# Reading an Antibody Interface on a Bacterial AAA Lid Domain

Target, the ChlI/MoxR AAA lid domain-containing protein from Bacteria: MTVEDSVLDYVVRIAAESRRSPDLILGASPRAAVHLLRAAKAAAAIDGRDFVTPDDVKSLATPTLRHRLVLKAEAEIEGLDADAVCKRVLARLDVPR

Starting antibody, heavy and light variable domains, each numbered sequentially: VH: EVQLVQSGAEVKKPGESLRISCKGSGYTFTAYFIEWVRQMPGKGLEWMGDIVLSASSTTYSPSFQGHVTISADKSISTAYLQWSSLKASDTAMYYCARLDLGESFVPDYWGQGTLVTVSS VL: DIVMTQTPLSLPVTPGEPASISCKSSQSLYDEGTSPQSLTWYLQKPGQSPQLLIYWASDRASGVPDRFSGSGSGTDFTLKISRVEAEDVGVYYCQNDYQDPYTFGQGTKLEIK

Predicted complex (target, then binder):
């Protein structure tokens, strides 16, 4: 299964950006990034491909990370959940081509 | 050959600062993550935290948040673990390990350890 | 925090005999579709740093003999050694790789009796 350096960097940047999120007490660790990459490799394999795309990573980020984030009380009071915060994190990042 | 070489043993007093190092060789240092693990004398292993070298981003176990600092100098392929004020309870063996991003996706190579002794 | 419980804590074995070590987690280390069985086994030989044995519950690391095998799912995991050799002595640790903090079991000390 082929993973280009730009896709690997994207996975790392998602985790790092979550740790900079103003909505979180605790963002995604480096191991959470590894879980996301493994999930993306599995998705590519199920789709019959031998390479991972940025879309594989983006589509799996929310389900992979939702239980690895700890929200601030203010964010919870405003009605945010982990999925919404994940989407905000992804929106702040350029998707590699 | 992949190696992680840690700095030598340290003997310190409570309240002193300390920085220990972990130098990687035989691989592309910035293409991996570095984890730090503590082993108190006669005890098991404790995960302390990680650094993502490409992004200079760190994550800490809640037990160590605010007590230690994990950092790196990419130009010399070296990660660091640092205390601003040591406690006697910091007496332990400290390991660095690299997190594999190719096959296992877990710590696959470990440093030899750095023994830190903190006593009055 | 996920609590990892190993049994037994001490395991004396005659060379050539099998050994089995249990690791139980306080919650599932598995998410269908997104996270495989996130359990890792290490061996720390006397005076050495830990070395990787098994990742993802059942995959052997490079260079690990096939007498080592891992199994289990969810919360119950097992490391087996089919025929213990003298070089297998040391402390075996399981680790939660599912969720931070990435906690270890207490260790199982394998000894030749």

No binding measurement supports the outcomes below; they are computed predictions, as are the structures.

## Heavy CDR2 and CDR3

Step 1 makes the replacement heavy S57L, in CDR-H2. It ranks far higher than the starting design in the predictions and becomes the parent. Ser57 hydrogen-bonds to target Arg19. Leu57 gives that up and lies against target Ala15, Ala16, Arg19 and Pro30. A likely reason is that a larger nonpolar side chain suits this mostly nonpolar patch better than a small polar one.

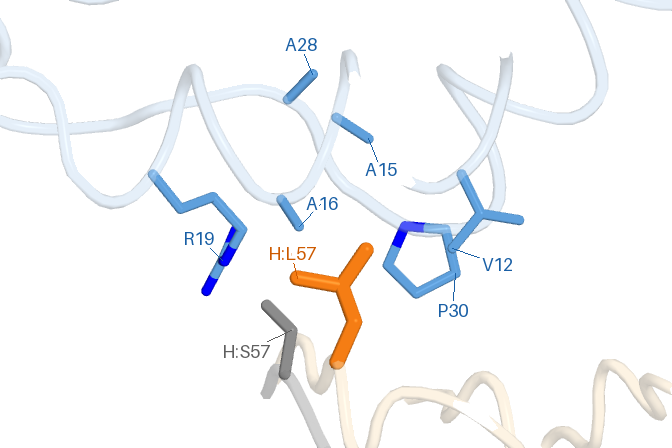
Heavy S57L beside target Val12, Ala15, Ala16, Arg19, Ala28 and Pro30, with the old side chain gray, the new one orange and the target blue. Only one of the repeated predictions is pictured each time, with dashes for its possible hydrogen bonds; only those that persist from model to model count as bonds in the text.

Step 2 makes the replacement heavy L99D, in CDR-H3. It is predicted to destabilize the complex strongly, so the parent stays. In the parent, Leu99 rests against target Arg31. The model cannot place Asp99 reliably, so its new contacts are unknown. One inference is that the small charged side chain fails to replace leucine's nonpolar surface, even with an arginine nearby.

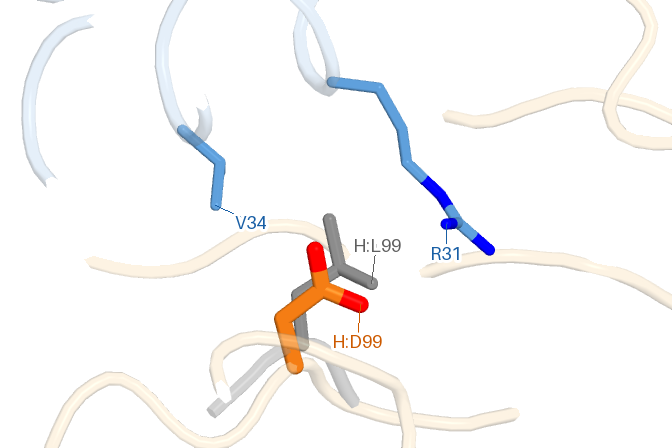
Heavy L99D laid onto the earlier design's pose, with target Arg31 and Val34.

Step 3 makes the replacement heavy V52F, in CDR-H2. This one ranks lower, and the parent is kept. Val52 sits against target Val12 and Pro30; Phe52 keeps Val12, loses Pro30 and reaches target Leu8. Elsewhere, light Asp31 gains a salt bridge with target Arg68, which does not rescue the ranking. Phenylalanine's extra bulk may simply fit this spot less well.

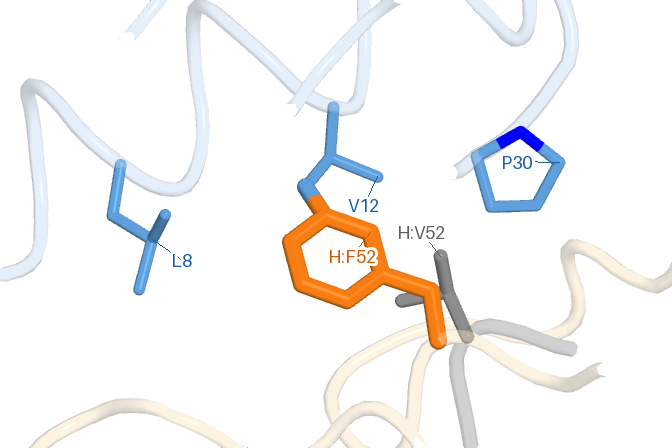
Heavy V52F beside target Leu8, Val12 and Pro30.

## Heavy CDR1 and CDR3, with light CDR1

Step 4 combines heavy A31V/V106E with light D31E/P36E. Together they are predicted to be advantageous, and the result is the new parent. Heavy Val31 now covers target Leu8, which Ala31 only grazes. Heavy Glu106 forms a salt bridge with target Arg31, where Val106 has no lasting contact. Light Glu31 trades a hydrogen bond to target His67 for a salt bridge with Arg68, while light Glu36 stays against target Arg38, as Pro36 does. The added negative charge plausibly suits this arginine-rich surface, but the step cannot say which replacement matters most.

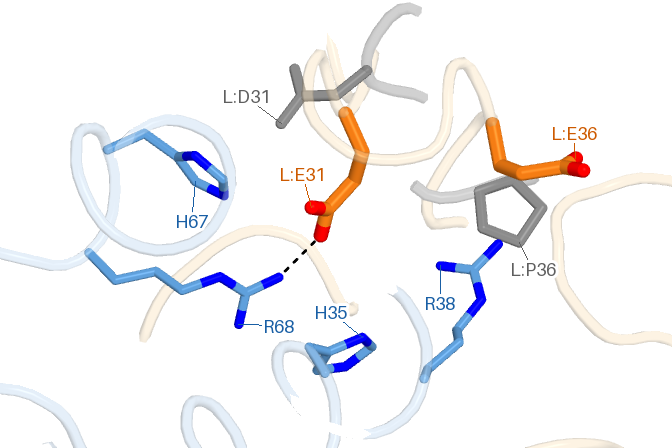
Light D31E and P36E beside target His35, Arg38, His67 and Arg68.

Step 5 makes the replacement heavy F33I, in CDR-H1. It ranks lower than the parent, which is retained. Phe33 lies against target Pro30 and Val34, whereas Ile33 makes only faint contact with both. Isoleucine is nonpolar too, so the likely cost is the lost size and aromatic surface. The hydrogen bond from the heavy Asp50 side chain to the backbone of target Arg31 also disappears.

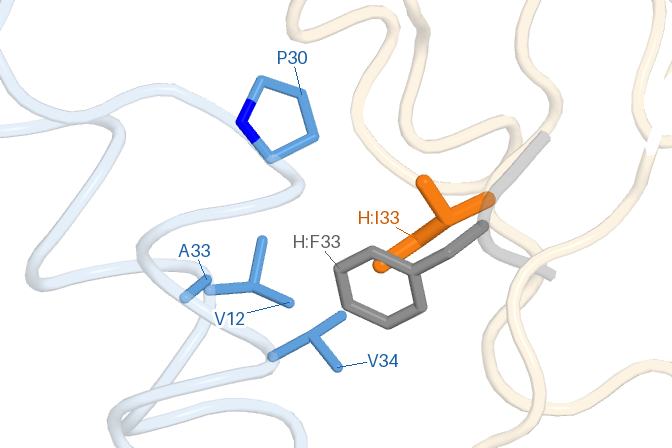
Heavy F33I beside target Val12, Pro30, Ala33 and Val34.

Step 6 combines heavy I51L/D100V/E106I, spanning CDR-H2 and CDR-H3. The set is predicted to be severely damaging, and the parent remains. The clearest local change is at position 106, where Ile106 cannot keep the salt bridge that Glu106 makes with target Arg31. Ile51 and Asp100 touch the target only lightly in the parent, and their replacements hold no lasting contact. Lost charge pairing is a reasonable suspect, but the three replacements are not separated.

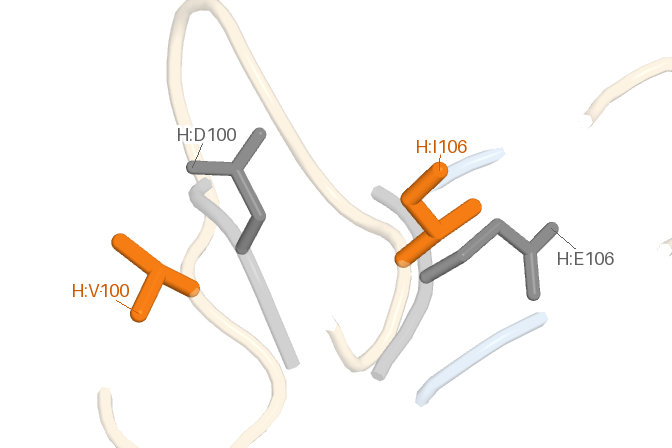
Heavy D100V and E106I, with the old binder laid onto the new pose and no target residue close enough to be drawn.

Step 7 makes the replacement heavy F105L, in CDR-H3. It is predicted to destabilize the complex, and the parent stands. Phe105 spreads over target Val34, Leu37, Arg38 and Lys41; Leu105 settles on none of them. Heavy Val31 also leaves target Leu8, and heavy Leu99 leaves Arg31. The smaller side chain seems unable to hold this site in the present loop arrangement.

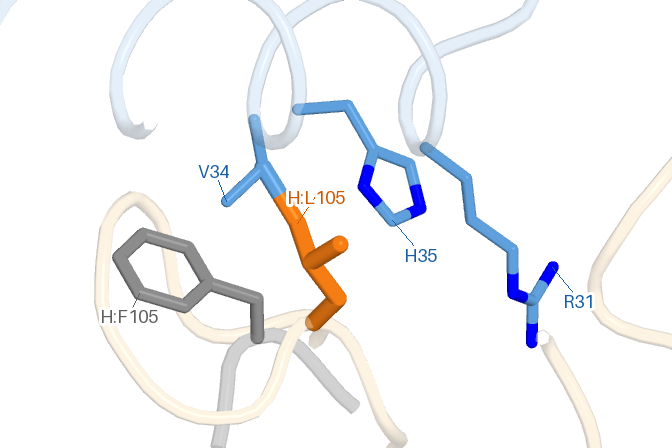
Heavy F105L, with the old binder laid onto the new pose, near target Arg31, Val34 and His35.

## Heavy CDR2 again

Step 8 makes the replacement heavy A55S. It ranks lower, leaving the parent in place. Both Ala55 and Ser55 only brush target Val12, and no other contact changes. The contacts therefore do not explain the result.

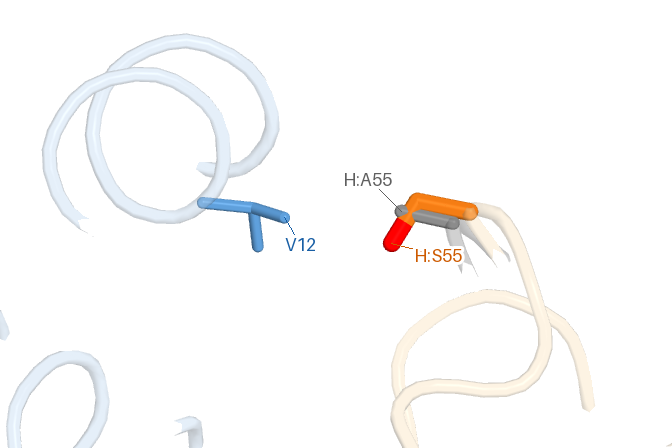
Heavy A55S beside target Val12.

Step 9 makes the replacement heavy D50V. The prediction is heavily damaging, and the parent is unchanged. Asp50 lies against target Pro30, and its side chain hydrogen-bonds to the backbone of Arg31. Val50 keeps the proline contact but loses the hydrogen bond. Valine also removes a negative charge close to Arg31, which may be part of the cost.

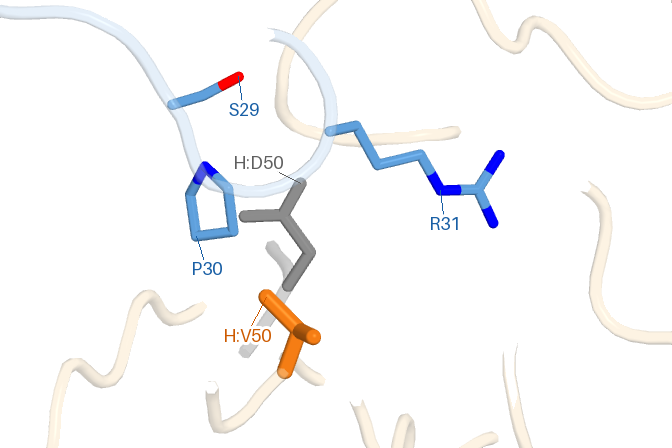
Heavy D50V beside target Ser29, Pro30 and Arg31.

## Light CDR3 and heavy CDR3

Step 10 makes the replacement light Y102Q, in CDR-L3. It ranks lower than the parent, which is kept. Tyr102 hydrogen-bonds to target Ser29 and Arg68 and rests against Arg31. Gln102 retains only the Arg31 contact. Glutamine can hydrogen-bond in principle, yet the model shows no such bond here; its more polar side chain may suit the surface over Arg31 less well.

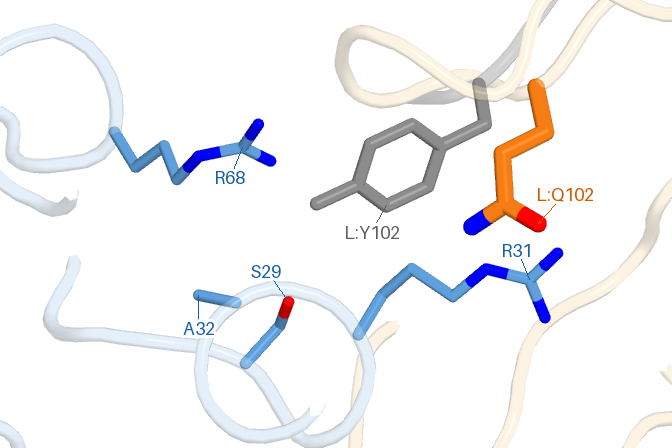
Light Y102Q beside target Ser29, Arg31, Ala32 and Arg68.

Step 11 makes the replacement heavy P107T, in CDR-H3. It ranks far lower, so the parent continues. Pro107 sits against target Arg31, while Thr107 has no stable contact with the target. The whole binding pose also shifts: heavy Leu57 leaves target Ala15, and the backbone of heavy Thr58 loses its hydrogen bond to Arg19. Losing proline's rigidity may contribute, though the shift makes a local explanation uncertain.

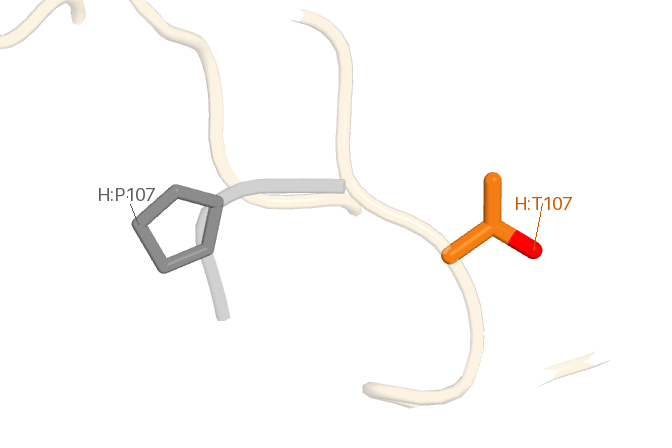
Heavy P107T, with the old binder laid onto the new pose and no target residue close enough to be drawn.

## Light CDR1 and heavy CDR2

Step 12 makes the replacement light G33L, in CDR-L1. It is predicted to destabilize the complex strongly, and the parent is not replaced. Gly33 just grazes target Pro63; Leu33 presses against Pro63 and Thr64. Yet light Asp97 leaves Arg31, and heavy Val31 leaves Leu8. More contact at one position does not guarantee a better interface: leucine may be too bulky here.

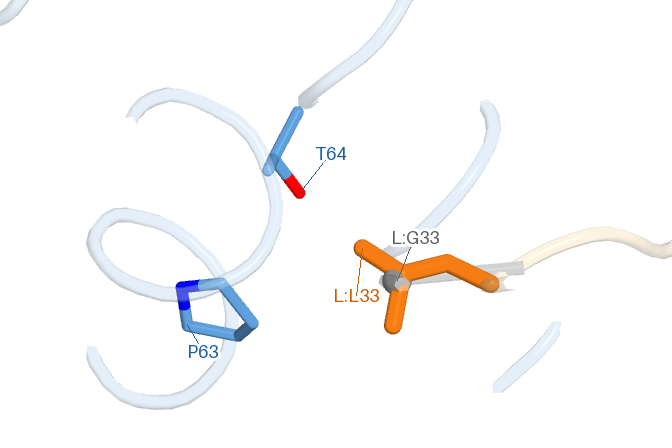
Light G33L beside target Pro63 and Thr64.

Step 13 combines heavy V52F/T59L with light T34M. The combination ranks far lower, and the parent survives. Phe52 again loses target Pro30. Leu59 gains Pro30 but gives up the hydrogen bond that Thr59 makes to Arg19, as well as contact with Ser29. Light Met34 moves from target Ala39 to His35. Excess bulk is a possible common thread, but the blame cannot be divided among the replacements.

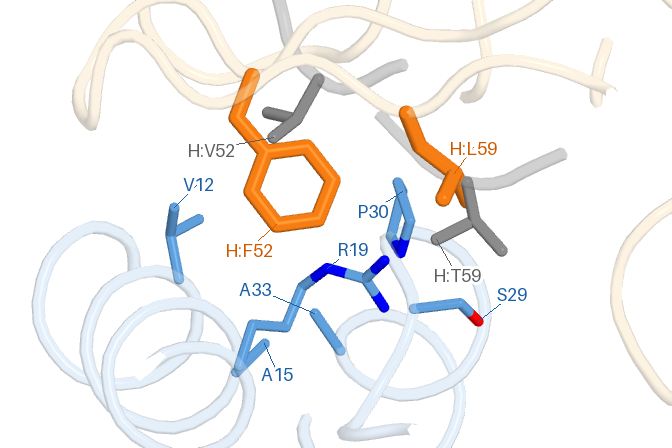
Heavy V52F and T59L beside target Val12, Ala15, Arg19, Ser29, Pro30 and Ala33.

Step 14 combines heavy T58I with light G33V/T34V. It is predicted to stabilize the complex, and it becomes the parent. Light Val33 rests against target Pro63, which Gly33 hardly reaches, and Val34 keeps Thr34's contact with Ala39. Heavy Ile58 loses the backbone hydrogen bond to target Arg19 and touches that residue only lightly. Compact nonpolar side chains plausibly suit the Pro63 and Ala39 surface, though the three replacements share the credit.

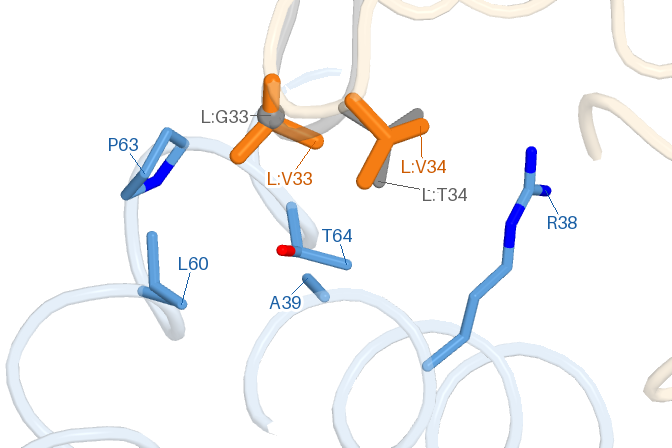
Light G33V and T34V beside target Arg38, Ala39, Leu60, Pro63 and Thr64.

## Light CDR2 and the two CDR3 loops

Step 15 makes the replacement light W56E, in CDR-L2. It is predicted to be strongly damaging, and the parent holds its place. Trp56 lies against target Arg38. Glu56 still touches Arg38 and even adds a salt bridge, so this is a useful warning: a new charge pair need not pay for a lost aromatic surface. That loss is the likely cost, alongside heavy Leu99 leaving Arg31 and heavy Phe105 leaving Leu37.

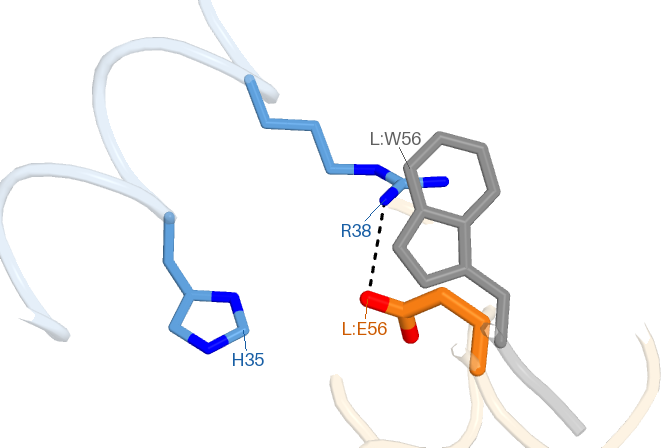
Light W56E beside target His35 and Arg38.

Step 16 combines heavy F105L with light D97T. The pair ranks lower, and the parent stays. Heavy Leu105 keeps target Val34 and Arg38 but loses Leu37 and Lys41. Light Asp97 has a salt bridge with Arg31, which uncharged Thr97 cannot make, though its backbone still hydrogen-bonds to His35. Either loss could matter, and this step does not separate them.

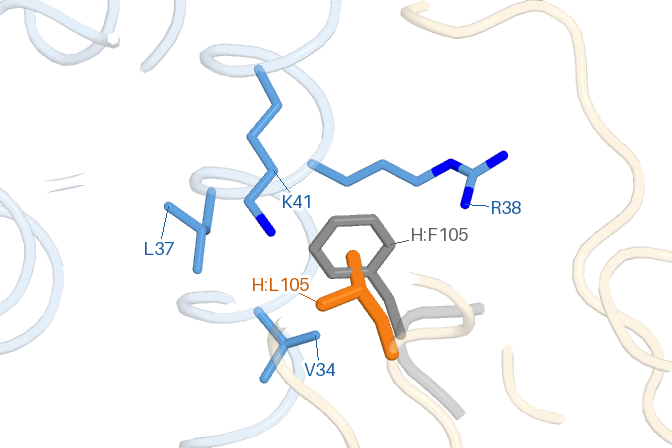
Heavy F105L beside target Val34, Leu37, Arg38 and Lys41.

Step 17 combines light D97T/Y102L, both in CDR-L3. The pair is predicted to be advantageous and supplies the new parent. Thr97 keeps a backbone hydrogen bond to target His35 but loses the Arg31 salt bridge. Leu102 loses Tyr102's hydrogen bond to Ser29 and still covers Arg31. These changes are mostly losses, so the contacts do not account for the gain. Perhaps Asp97's charge is dispensable because heavy Glu35 and Glu106 still pair with Arg31.

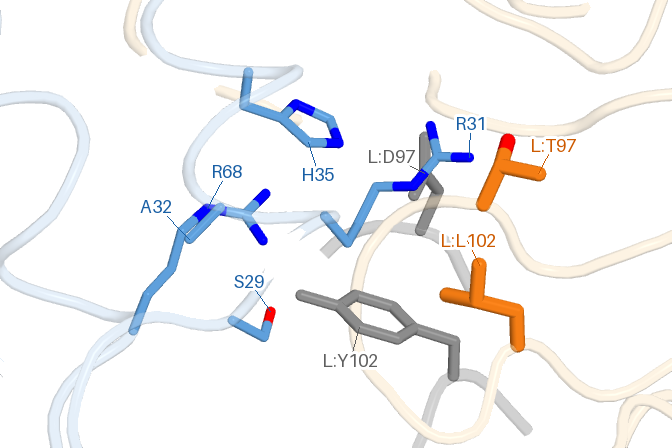
Light D97T and Y102L beside target Ser29, Arg31, Ala32, His35 and Arg68.

Step 18 makes the replacement heavy F105L, now on the altered CDR-L3. It ranks higher and becomes the parent. Leu105 keeps target Val34, Leu37 and Arg38, losing only Lys41 from Phe105's set. Around target His35, light Glu31 and Ser38 gain hydrogen bonds and light Trp56 gains contact. The same replacement ranks lower in step 7, where Leu105 finds no stable contact, so its value appears to depend on the surrounding loops.

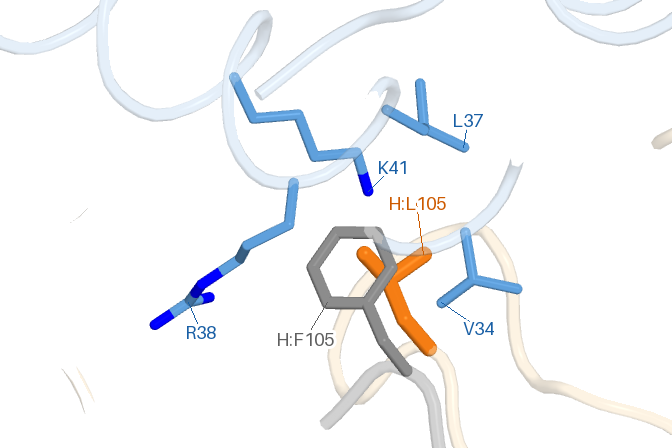
Heavy F105L beside target Val34, Leu37, Arg38 and Lys41.

The design from step 18 is the overall best, and it is predicted to bind far better than the starting antibody.

Best design, heavy and light variable domains: VH: EVQLVQSGAEVKKPGESLRISCKGSGYTFTVYFIEWVRQMPGKGLEWMGDIVLSASLITYSPSFQGHVTISADKSISTAYLQWSSLKASDTAMYYCARLDLGESLEPDYWGQGTLVTVSS VL: DIVMTQTPLSLPVTPGEPASISCKSSQSLYEEVVSEQSLTWYLQKPGQSPQLLIYWASDRASGVPDRFSGSGSGTDFTLKISRVEAEDVGVYYCQNTYQDPLTFGQGTKLEIK

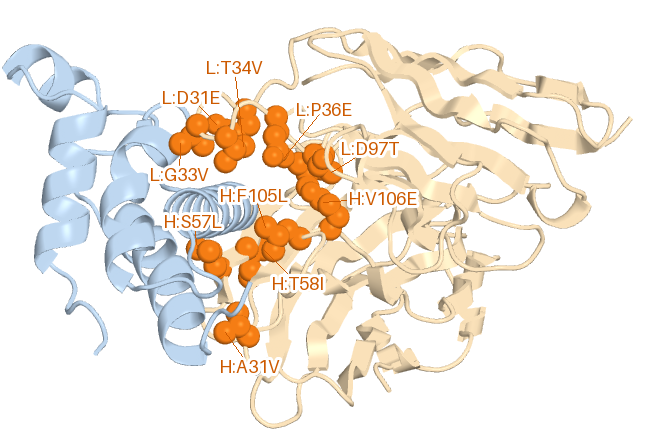
The whole complex, with the target pale blue, the binder pale orange and the side chains that differ from the start shown as orange spheres.

## What this target wants from a binder

The predictions favor a nonpolar heavy-chain surface over target Val12, Ala15, Pro30 and Val34. Leu57 has the clearest support, as a single replacement with a large gain. Phe33 is preferred to isoleucine, and Val52 to phenylalanine, so each pocket has its own size limit.

Target Arg31 calls for acids and close cover. Heavy Glu35 and Glu106 pair with it in the best model, although Glu106 is only ever tested alongside other replacements. Heavy Asp50 is best kept, even though its hydrogen bond to Arg31 is absent from that model. Heavy Leu99 and Pro107 tolerate neither replacement tried, aspartate and threonine respectively.

On the light chain, Trp56 should stay aromatic and broad over His35 and Arg38. Acids at 31 and 36 face Arg68 and Arg38, and valines at 33 and 34 meet Pro63 and Ala39; both ideas come from grouped replacements. Leucine at 33 is best avoided.

Light Thr97 and Leu102 are favored as a pair, while glutamine at 102 is not. Heavy Leu105 is favored once that pair is present. The broader lesson is to judge a side chain by its fit and its neighbors, since added contacts or charges alone do not predict a better design.